Interviewer: An exposed phenylalanine, with a histidine nearby, marks a largely helical site on interferon a3 from Pseudocrenilabrinae. Our binder is an antibody Fv.

The target sequence is: MVTWTGLLFVLCGALTSALCCDWLTHYKQPSKEARDLLTLMGDQLTEQHPSGHPVRFPKHLYKQMRNSEVESKLVFIRDSLQLIFCLYRHDNLSAAPWGADKTEGFLTVIHRQITELSACVSTNSPANSRLRSYYRTLANSTLSCSGCSTASWQLLRKETKLRLDQLELLVASIRVPASASRRRSAATQQQQQQQRDTDTISEDCF

The starting design is: VH: QVQLQQSRAELARPGASVKMSCKASGYTQPFYLDQWVKQRPGQALEWIGYILAYFDYTKNNQKFKDKATLTADKSSSTAYMQLSSLTSDDSAVYYCAREVGYNTYWGQGTTLTVSS VL: DIVLTQSPAILSVTPGDSVSLSCRASQSVGNNLHWYQQRSHESPRLLITYANRSASGIPSRFSGNGSGTDFTLNINSVETEDFGMYFCQQDRRFPATFGGGTKLEIK

A model of the two together, with the target as the first chain:
Amino acid sequence: MVTWTGLLFVLCGALTSALCCDWLTHYKQPSKEARDLLTLMGDQLTEQHPSGHPVRFPKHLYKQMRNSEVESKLVFIRDSLQLIFCLYRHDNLSAAPWGADKTEGFLTVIHRQITELSACVSTNSPANSRLRSYYRTLANSTLSCSGCSTASWQLLRKETKLRLDQLELLVASIRVPASASRRRSAATQQQQQQQRDTDTISEDCF
Amino acid sequence: QVQLQQSRAELARPGASVKMSCKASGYTQPFYLDQWVKQRPGQALEWIGYILAYFDYTKNNQKFKDKATLTADKSSSTAYMQLSSLTSDDSAVYYCAREVGYNTYWGQGTTLTVSS
Amino acid sequence: DIVLTQSPAILSVTPGDSVSLSCRASQSVGNNLHWYQQRSHESPRLLITYANRSASGIPSRFSGNGSGTDFTLNINSVETEDFGMYFCQQDRRFPATFGGGTKLEIK
């Protein structure tokens, strides 16, 4: 006799959706691992202000996302993680004082989350232009300098931590009781199978 | 289900180069990690490196930095590994594996024999 | 590089026995420790990821535990298909490394 849980499990095996998002069930471990690596990359991150507001995060966009549908939130999280990946793969990260092993560990943890989230969403459109502009400005302010200073590395780590913290809060806003989450997005799962992957995102990191 | 098909066994002379392929099917999303592993008879697996095709990003084990070059063709979902300046120590089975989230799928292996 | 030391090197058992395989890391890998099975003439197969998470399609008789430097793979009630090599792998620090393996063989 097929139980309700058994029926949903069979559907998840054939389709992808926000209802069947394994990342939502397991995200705390890789999220903590990424933040732990940021901690290992240098001195304790403080509450000190950035030097005269060199990088402004688009807070209005984030507020819009907190009020959006689950799939839009998941897309925003995936896009943010993709942009963080682009930030930390930057050629000048080879000069980072914490060493390549921590950078590569961080990139691996971030990429794994991107692959899990991609199974949960149907959209492969480019990230929001304000979000991309923020990460471009962050890269230019911290990674394009001829002498990446201790302050530049601290700014990079602090902004990254703030963004990862925001993503975790956004995930908390989409977690629902198990019974409710099992019934969501059956129609979305079928539509996701028809969407073709594109390479538009890879060429436009920033 | 993701399936990986590796290229056929190779026979090469010392000093030559070979290029192996690993073609995936059953996965259509652009985000995956393809890794390469060496196994000589009776020995442990050795990690060579990985490529993230979407990001055009590679990481090699320092031991193989001058030996192995990893590339990919996203449109065909195919990863490649080129081994250069071959010696008898390069004789082994080479596996590719694709990581998607927490799952890892392995190819059947490609046997390389380097002899005069 | 992080060295993974597996013990025992060979484990001879009768089907139905329960066994534990050990993997010890030369420095902490957190829970970035993965277990693979390789049967004779086959490719490796992922059994356990992140120390204790079962890979897709793996029988419940396989389980893992541990963190930091000491890890264990448990096989409850060994079946005839379970004989072969077992490797641990860490990917907390690059390069990723594998243990030397434990051969599980029929007594």
């Amino acid at each position: 006799m097929v139980t309700w849980t058994g029926l949903l499990f069979v559907l998840c095996g054939a389709l992808t959706s926000a209802l069947c998002c394994d990342w939502l069930t397991h995200y705390k471990q890789p999220s903590k691992e990424a933040r732990d690596l940021l901690t290992l990359m240098g001195d304790q991150l403080t509450e000190q202000h950035p030097s005269g507001h060199p990088v402004r995060f688009p807070k209005h966009l984030y507020k819009q996302m907190r009020n959006s549908e689950v799939e839009s939130k998941l897309v925003f999280i995936r896009d943010s993680l993709q942009l963080i990946f682009c930030l930390y793969r930057h050629d000048n990260l080879s000069a980072a004082p914490w060493g390549a092993d921590k950078t590569e560990g961080f990139l691996t943890v971030i990429h794994r989350q991107i692959t899990e989230l991609s199974a949960c969403v149907s959209t492969n459109s480019p990230a929001n232009s304000r979000l991309r502009s923020y990460y471009r400005t962050l890269a230019n302010s911290t990674l394009s300098c001829s002498g990446c200073s201790t302050a530049s590395w601290q700014l990079l780590r602090k902004e990254t931590k703030l963004r990862l913290d925001q993503l975790e809060l956004l995930v908390a806003s989409i977690r629902v009781p198990a019974s409710a989450s099992r019934r969501r997005s059956a129609a979305t799962q079928q539509q996701q199978q028809q969407q073709r992957d594109t390479d538009t995102i890879s060429e436009d990191c920033f | 289900q993701v399936q990986l098909q590796q290229s056929r066994a190779e026979l090469a002379r010392p000093g030559a180069s070979v290029k192996m392929s690993c073609k995936a099917s059953g996965y259509t999303q652009p985000f995956y990690l393809d890794q390469w592993v060496k196994q000589r008879p009776g020995q442990a697996l050795e990690w060579i490196g990985y490529i993230l095709a979407y990001f055009d990003y590679t990481k090699n084990n320092q031991k193989f930095k001058d030996k192995a070059t990893l590339t990919a063709d996203k449109s065909s979902s195919t990863a490649y590994m080129q081994l250069s300046s071959l010696t008898s120590d390069d004789s082994a089975v080479y596996y590719c594996a694709r990581e998607v989230g927490y799952n890892t799928y392995w190819g059947q292996g490609t046997t390389l024999t380097v002899s005069s | 590089d992080i060295v993974l030391t597996q013990s025992p090197a060979i484990l001879s058992v009768t089907p139905g026995d329960s066994v534990s395989l050990s993997c010890r890391a030369s420095q902490s890998v957190g829970n970035n420790l993965h277990w693979y099975q390789q049967r004779s003439h086959e490719s490796p197969r992922l059994l356990i990821t992140y120390a204790n998470r079962s890979a897709s399609g793996i029988p419940s008789r396989f389980s893992g535990n541990g963190s930091g430097t000491d890890f264990t793979l448990n096989i409850n009630s060994v079946e005839t298909e379970d004989f072969g090599m077992y490797f641990c792998q860490q990917d907390r620090r690059f390069p990723a490394t594998f243990g030397g393996g434990t051969k599980l063989e029929i007594k």

Designer: Every structure and binding outcome here is computed, not measured. Numbering runs sequentially along each chain, and residues without a heavy-chain or light-chain label are the target's.

Interviewer: The first candidate changes heavy-chain L to I at position 52, where leucine rests against F85 and H111. True or false: predicted binding weakens?

Designer: False; it is predicted to bind better, and this becomes the parent sequence. Isoleucine keeps both partners, perhaps fitting them more snugly. Elsewhere, light-chain R53 gains a salt bridge to E116, while contacts with T108 are lost.

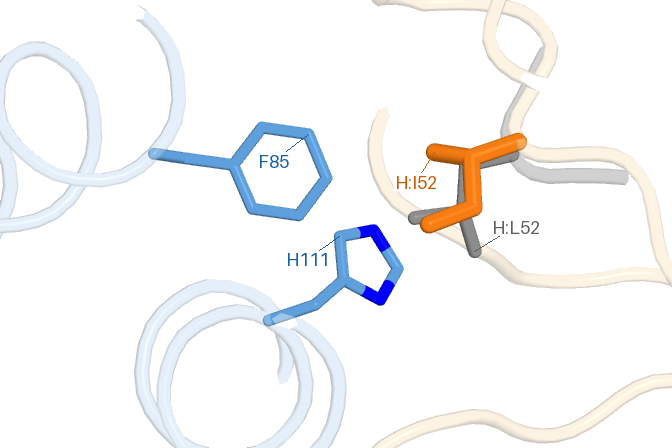
Heavy-chain L to I at position 52, with the old side chain gray, the new orange, and target F85 and H111 blue. Each close-up shows one of several predicted models, with close polar atoms joined by dashes; the discussion ignores those that don't recur across predictions.

Interviewer: Heavy-chain Q29 lies against S118. Up, down, or flat after Q to G at position 29?

Designer: Down, in the prediction. Glycine makes no lasting contact, and losing the side chain probably outweighs new interactions elsewhere.

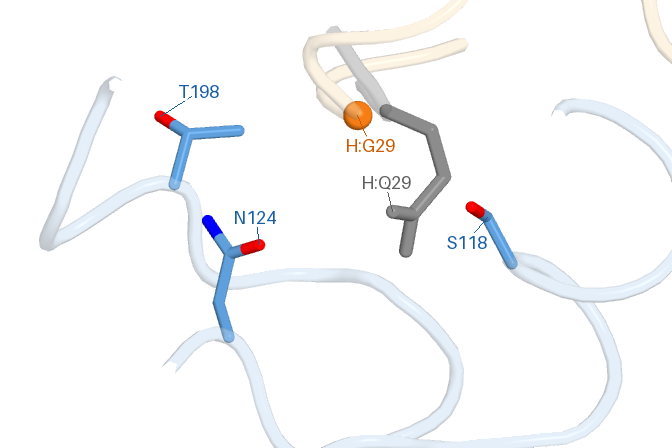
Heavy-chain Q to G at position 29, near target S118 and N124.

Interviewer: What affinity change is expected for heavy-chain Q to F at position 29, replacing that same neighbour of S118?

Designer: A predicted decrease. Phenylalanine still reaches S118, so contact alone seems insufficient. Glutamine's flexible, polar side chain may suit this serine better.

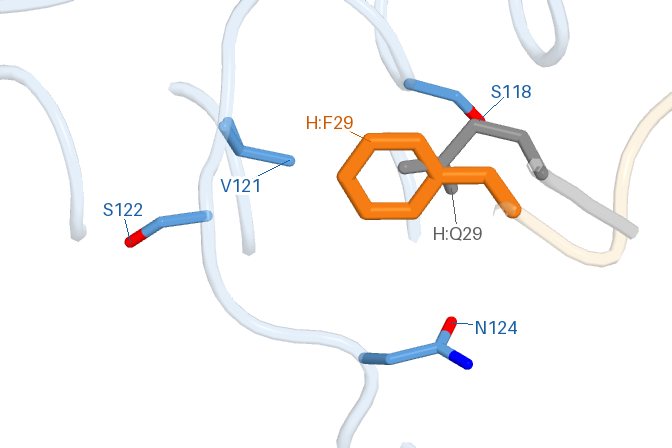
Heavy-chain Q to F at position 29, near target S118, V121 and S122.

Interviewer: Heavy-chain F55 sits among Q82, F85, C86, H111 and I114. What happens to affinity with F to I at position 55?

Designer: Predicted affinity falls sharply. No reliable pose emerges, so the new contacts are unknown. A branched aliphatic side chain presumably cannot replace the flat ring.

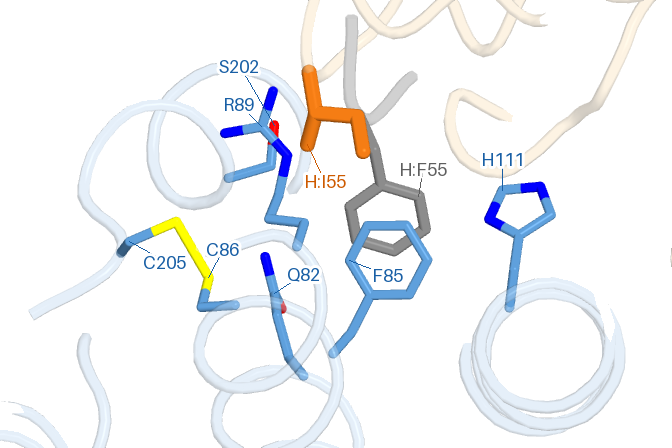
Heavy-chain F to I at position 55, amid target Q82, F85, C86 and H111.

Interviewer: Heavy-chain V100, in CDR-H3, only grazes T115. What's the outcome of V to G at position 100?

Designer: A predicted improvement, carried into the parent sequence. Glycine also just brushes T115, but heavy-chain F31 and L33 gain contacts with H111, and heavy-chain P30 meets N124, although some other contacts go. Removing valine may let the loops settle differently.

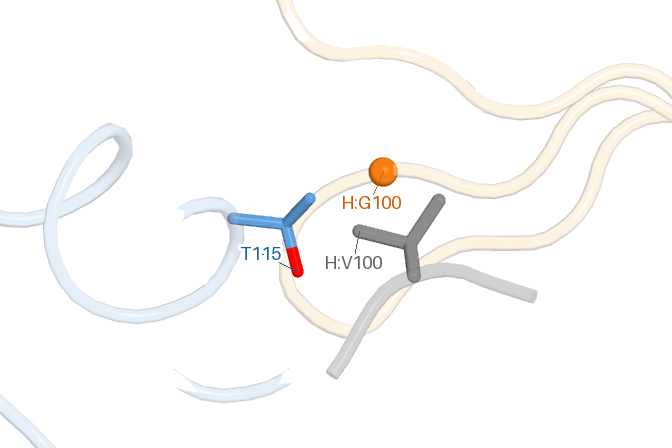
Heavy-chain V to G at position 100, beside target T115.

Interviewer: In this parent sequence, heavy-chain E99 has no stable target partner. Suppose we swap E to G at position 99. An upgrade?

Designer: No, more of a wash in the prediction, so glutamate stays. Glycine has no partner either, suggesting the charge is dispensable here.

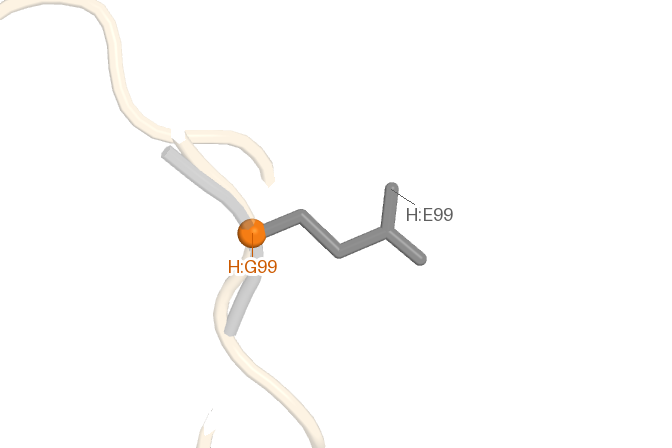
Heavy-chain E to G at position 99, with no target residue close enough to draw.

Interviewer: Heavy-chain F31 contacts R78, Q82 and I114, and its backbone hydrogen-bonds to H111. True or false: F to Y at position 31 weakens predicted binding?

Designer: True, it is predicted to bind less well. Tyrosine hydrogen-bonds to Q82, keeps I114 and reaches T115 and S118, but loses R78 and the H111 bond. Accommodating the hydroxyl may pull the ring from a better position.

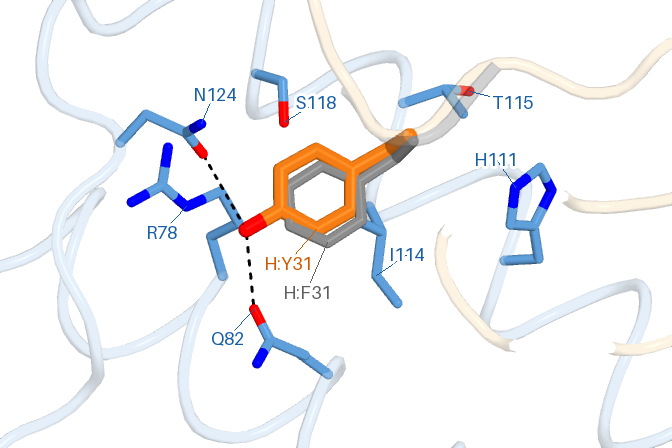
Heavy-chain F to Y at position 31, amid target R78, Q82, H111 and I114.

Interviewer: Light-chain R92 forms a salt bridge with E33. Up, down, or flat after R to Y at position 92?

Designer: Flat, as modelled, so arginine stays. Tyrosine finds no steady partner. The bridge may be worth little, as often happens when water competes for the charges.

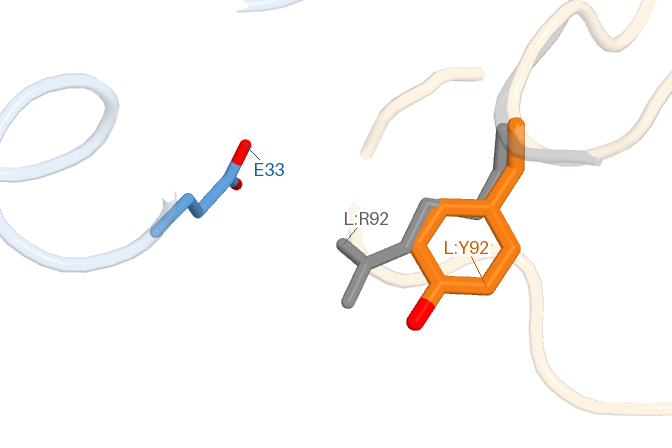
Light-chain R to Y at position 92, beside target E33.

Interviewer: Heavy-chain Y57 leans on F85, R89 and L107. What affinity change is expected for Y to F at position 57?

Designer: A predicted decrease. Phenylalanine keeps those neighbours, so the contacts don't explain why the hydroxyl seems useful.

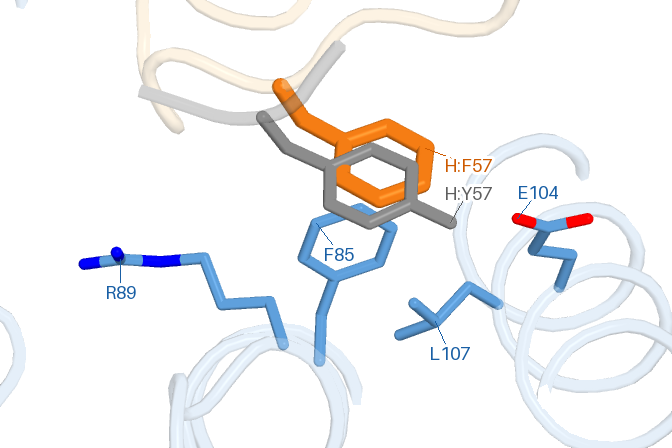
Heavy-chain Y to F at position 57, near target F85, R89, E104 and L107.

Interviewer: Heavy-chain Y102 touches D22 and E116, hydrogen-bonding to the latter. What happens to affinity with Y to N at position 102?

Designer: Computed affinity holds steady, and the parent sequence stands. Asparagine hydrogen-bonds to D22 instead, plausibly an even trade.

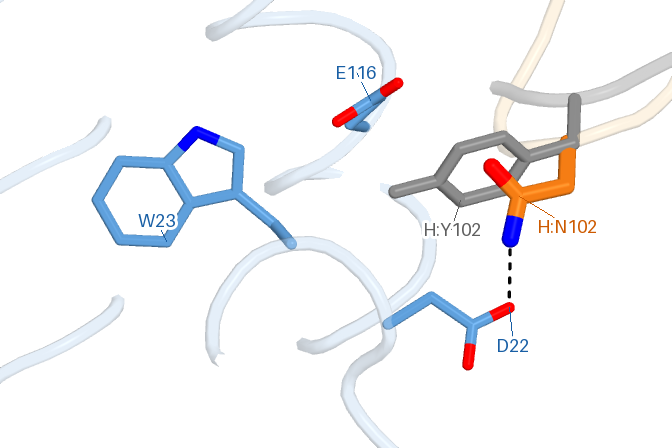
Heavy-chain Y to N at position 102, near target D22, W23 and E116.

Interviewer: Heavy-chain F55 now nestles against Q82, F85, C86 and I114, its backbone hydrogen-bonded to R89. What's the outcome of F to Y at position 55?

Designer: A large reduction in predicted binding. The pose shifts and tyrosine retains only F85 and C86. New polar contacts form elsewhere, but heavy-chain F31 loses its H111 bond and heavy-chain K59 its E104 salt bridge. The pocket probably cannot accommodate an added hydroxyl.

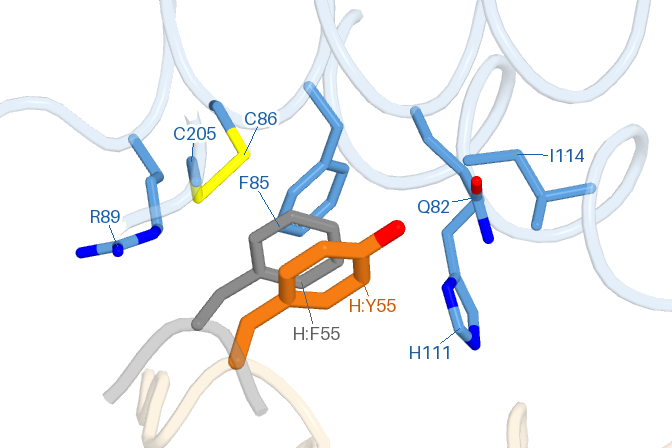
Heavy-chain F to Y at position 55, amid target Q82, F85, C86 and I114.

Interviewer: Heavy-chain G100 skims T115. Would G to N at position 100 be an upgrade?

Designer: No, a predicted wash, so glycine stays. Asparagine holds no lasting contact. Both residues tolerate backbone turns that valine disfavors, which may explain the earlier gain.

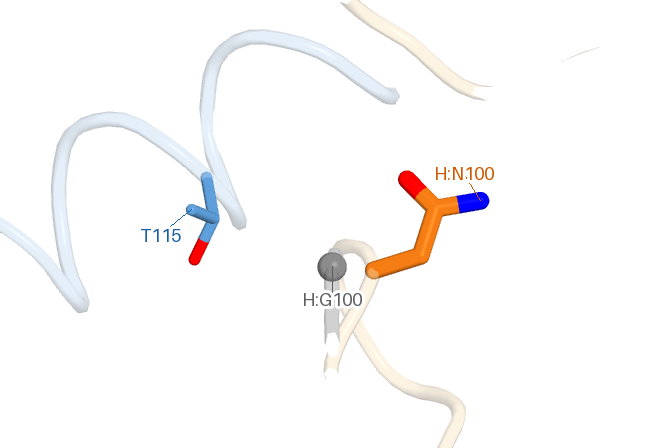
Heavy-chain G to N at position 100, beside target T115.

Interviewer: Heavy-chain Y54 rests on Q82 and hydrogen-bonds to it. True or false: Y to V at position 54 weakens predicted binding?

Designer: True, it is expected to bind less well. Valine loses Q82 and scarcely reaches S202, likely because it lacks both the length and the hydroxyl.

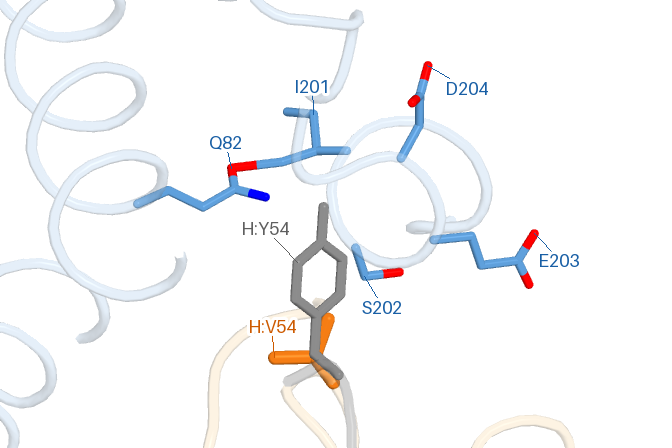
Heavy-chain Y to V at position 54, near target Q82, I201 and S202.

Interviewer: Light-chain S54 has no regular target contact. Up, down, or flat after S to L at position 54?

Designer: Flat by prediction, so serine stays. Leucine doesn't engage the target either, which probably explains the indifference.

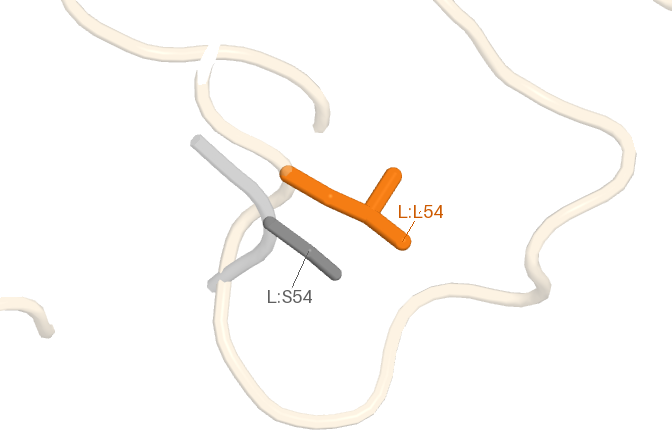
Light-chain S to L at position 54, with no target residue close enough to draw.

Interviewer: Back to heavy-chain Y102, against D22 and E116. What affinity change is expected for Y to K at position 102?

Designer: None to speak of is predicted, and tyrosine stays. Lysine forms a salt bridge with D22, perhaps offsetting the lost E116 bond, while light-chain contacts around R112 rearrange.

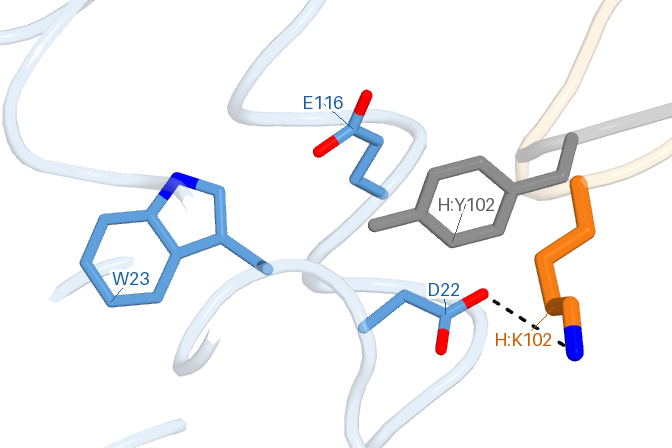
Heavy-chain Y to K at position 102, near target D22, W23 and E116.

Interviewer: Light-chain R93 only brushes D101. What happens to affinity with R to K at position 93?

Designer: Modelled affinity holds steady, so arginine stays. Lysine makes no persistent contact, and there was probably little to lose.

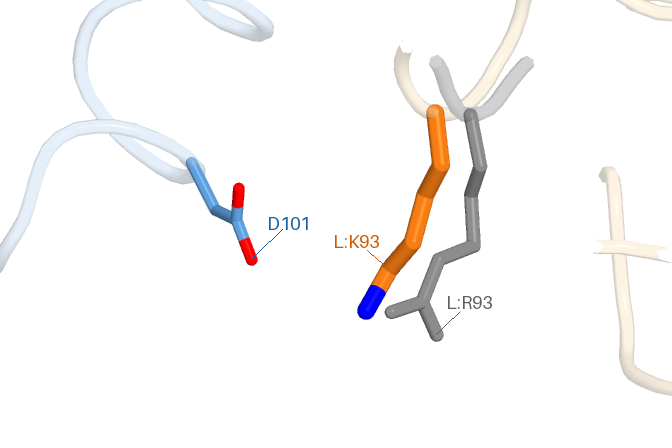
Light-chain R to K at position 93, beside target D101.

Interviewer: Which design comes out best overall?

Designer: The one combining heavy-chain L to I at position 52 with heavy-chain V to G at position 100. It is predicted to bind far better than the start, with a confidently modelled interface.

Its sequence is: VH: QVQLQQSRAELARPGASVKMSCKASGYTQPFYLDQWVKQRPGQALEWIGYIIAYFDYTKNNQKFKDKATLTADKSSSTAYMQLSSLTSDDSAVYYCAREGGYNTYWGQGTTLTVSS VL: DIVLTQSPAILSVTPGDSVSLSCRASQSVGNNLHWYQQRSHESPRLLITYANRSASGIPSRFSGNGSGTDFTLNINSVETEDFGMYFCQQDRRFPATFGGGTKLEIK

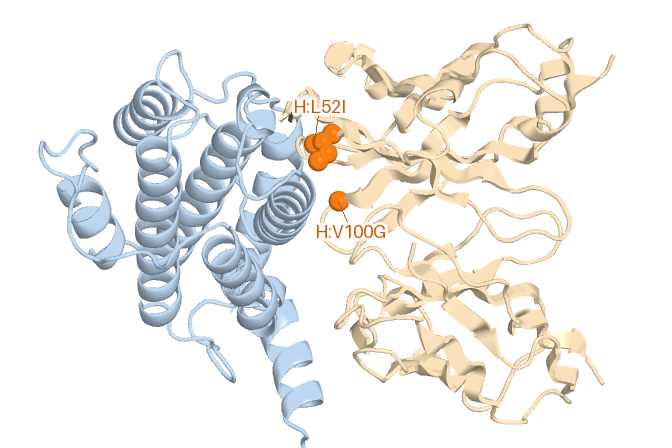
The final complex, with the target pale blue, the binder pale orange and side chains that differ from the start as orange spheres.

Interviewer: So what does this target want from a binder?

Designer: The predictions favor heavy-chain aromatics against the helical face bearing Q82, F85, H111 and I114. On the heavy chain, that means phenylalanine at 55 above all, phenylalanine at 31, and tyrosines at 54 and 57, supported by isoleucine at 52, glutamine at 29, and glycine or asparagine at 100. Heavy-chain 102 accepts different polar partners for the acidic D22 and E116. Heavy-chain 99 and light-chain 54, 92 and 93 tolerate the changes tried.

The heavy-chain changes to avoid, by these predictions, are adding a hydroxyl at 31 or 55, removing it at 57, replacing the ring at 54 or 55 with a branched side chain, and putting glycine or phenylalanine at 29.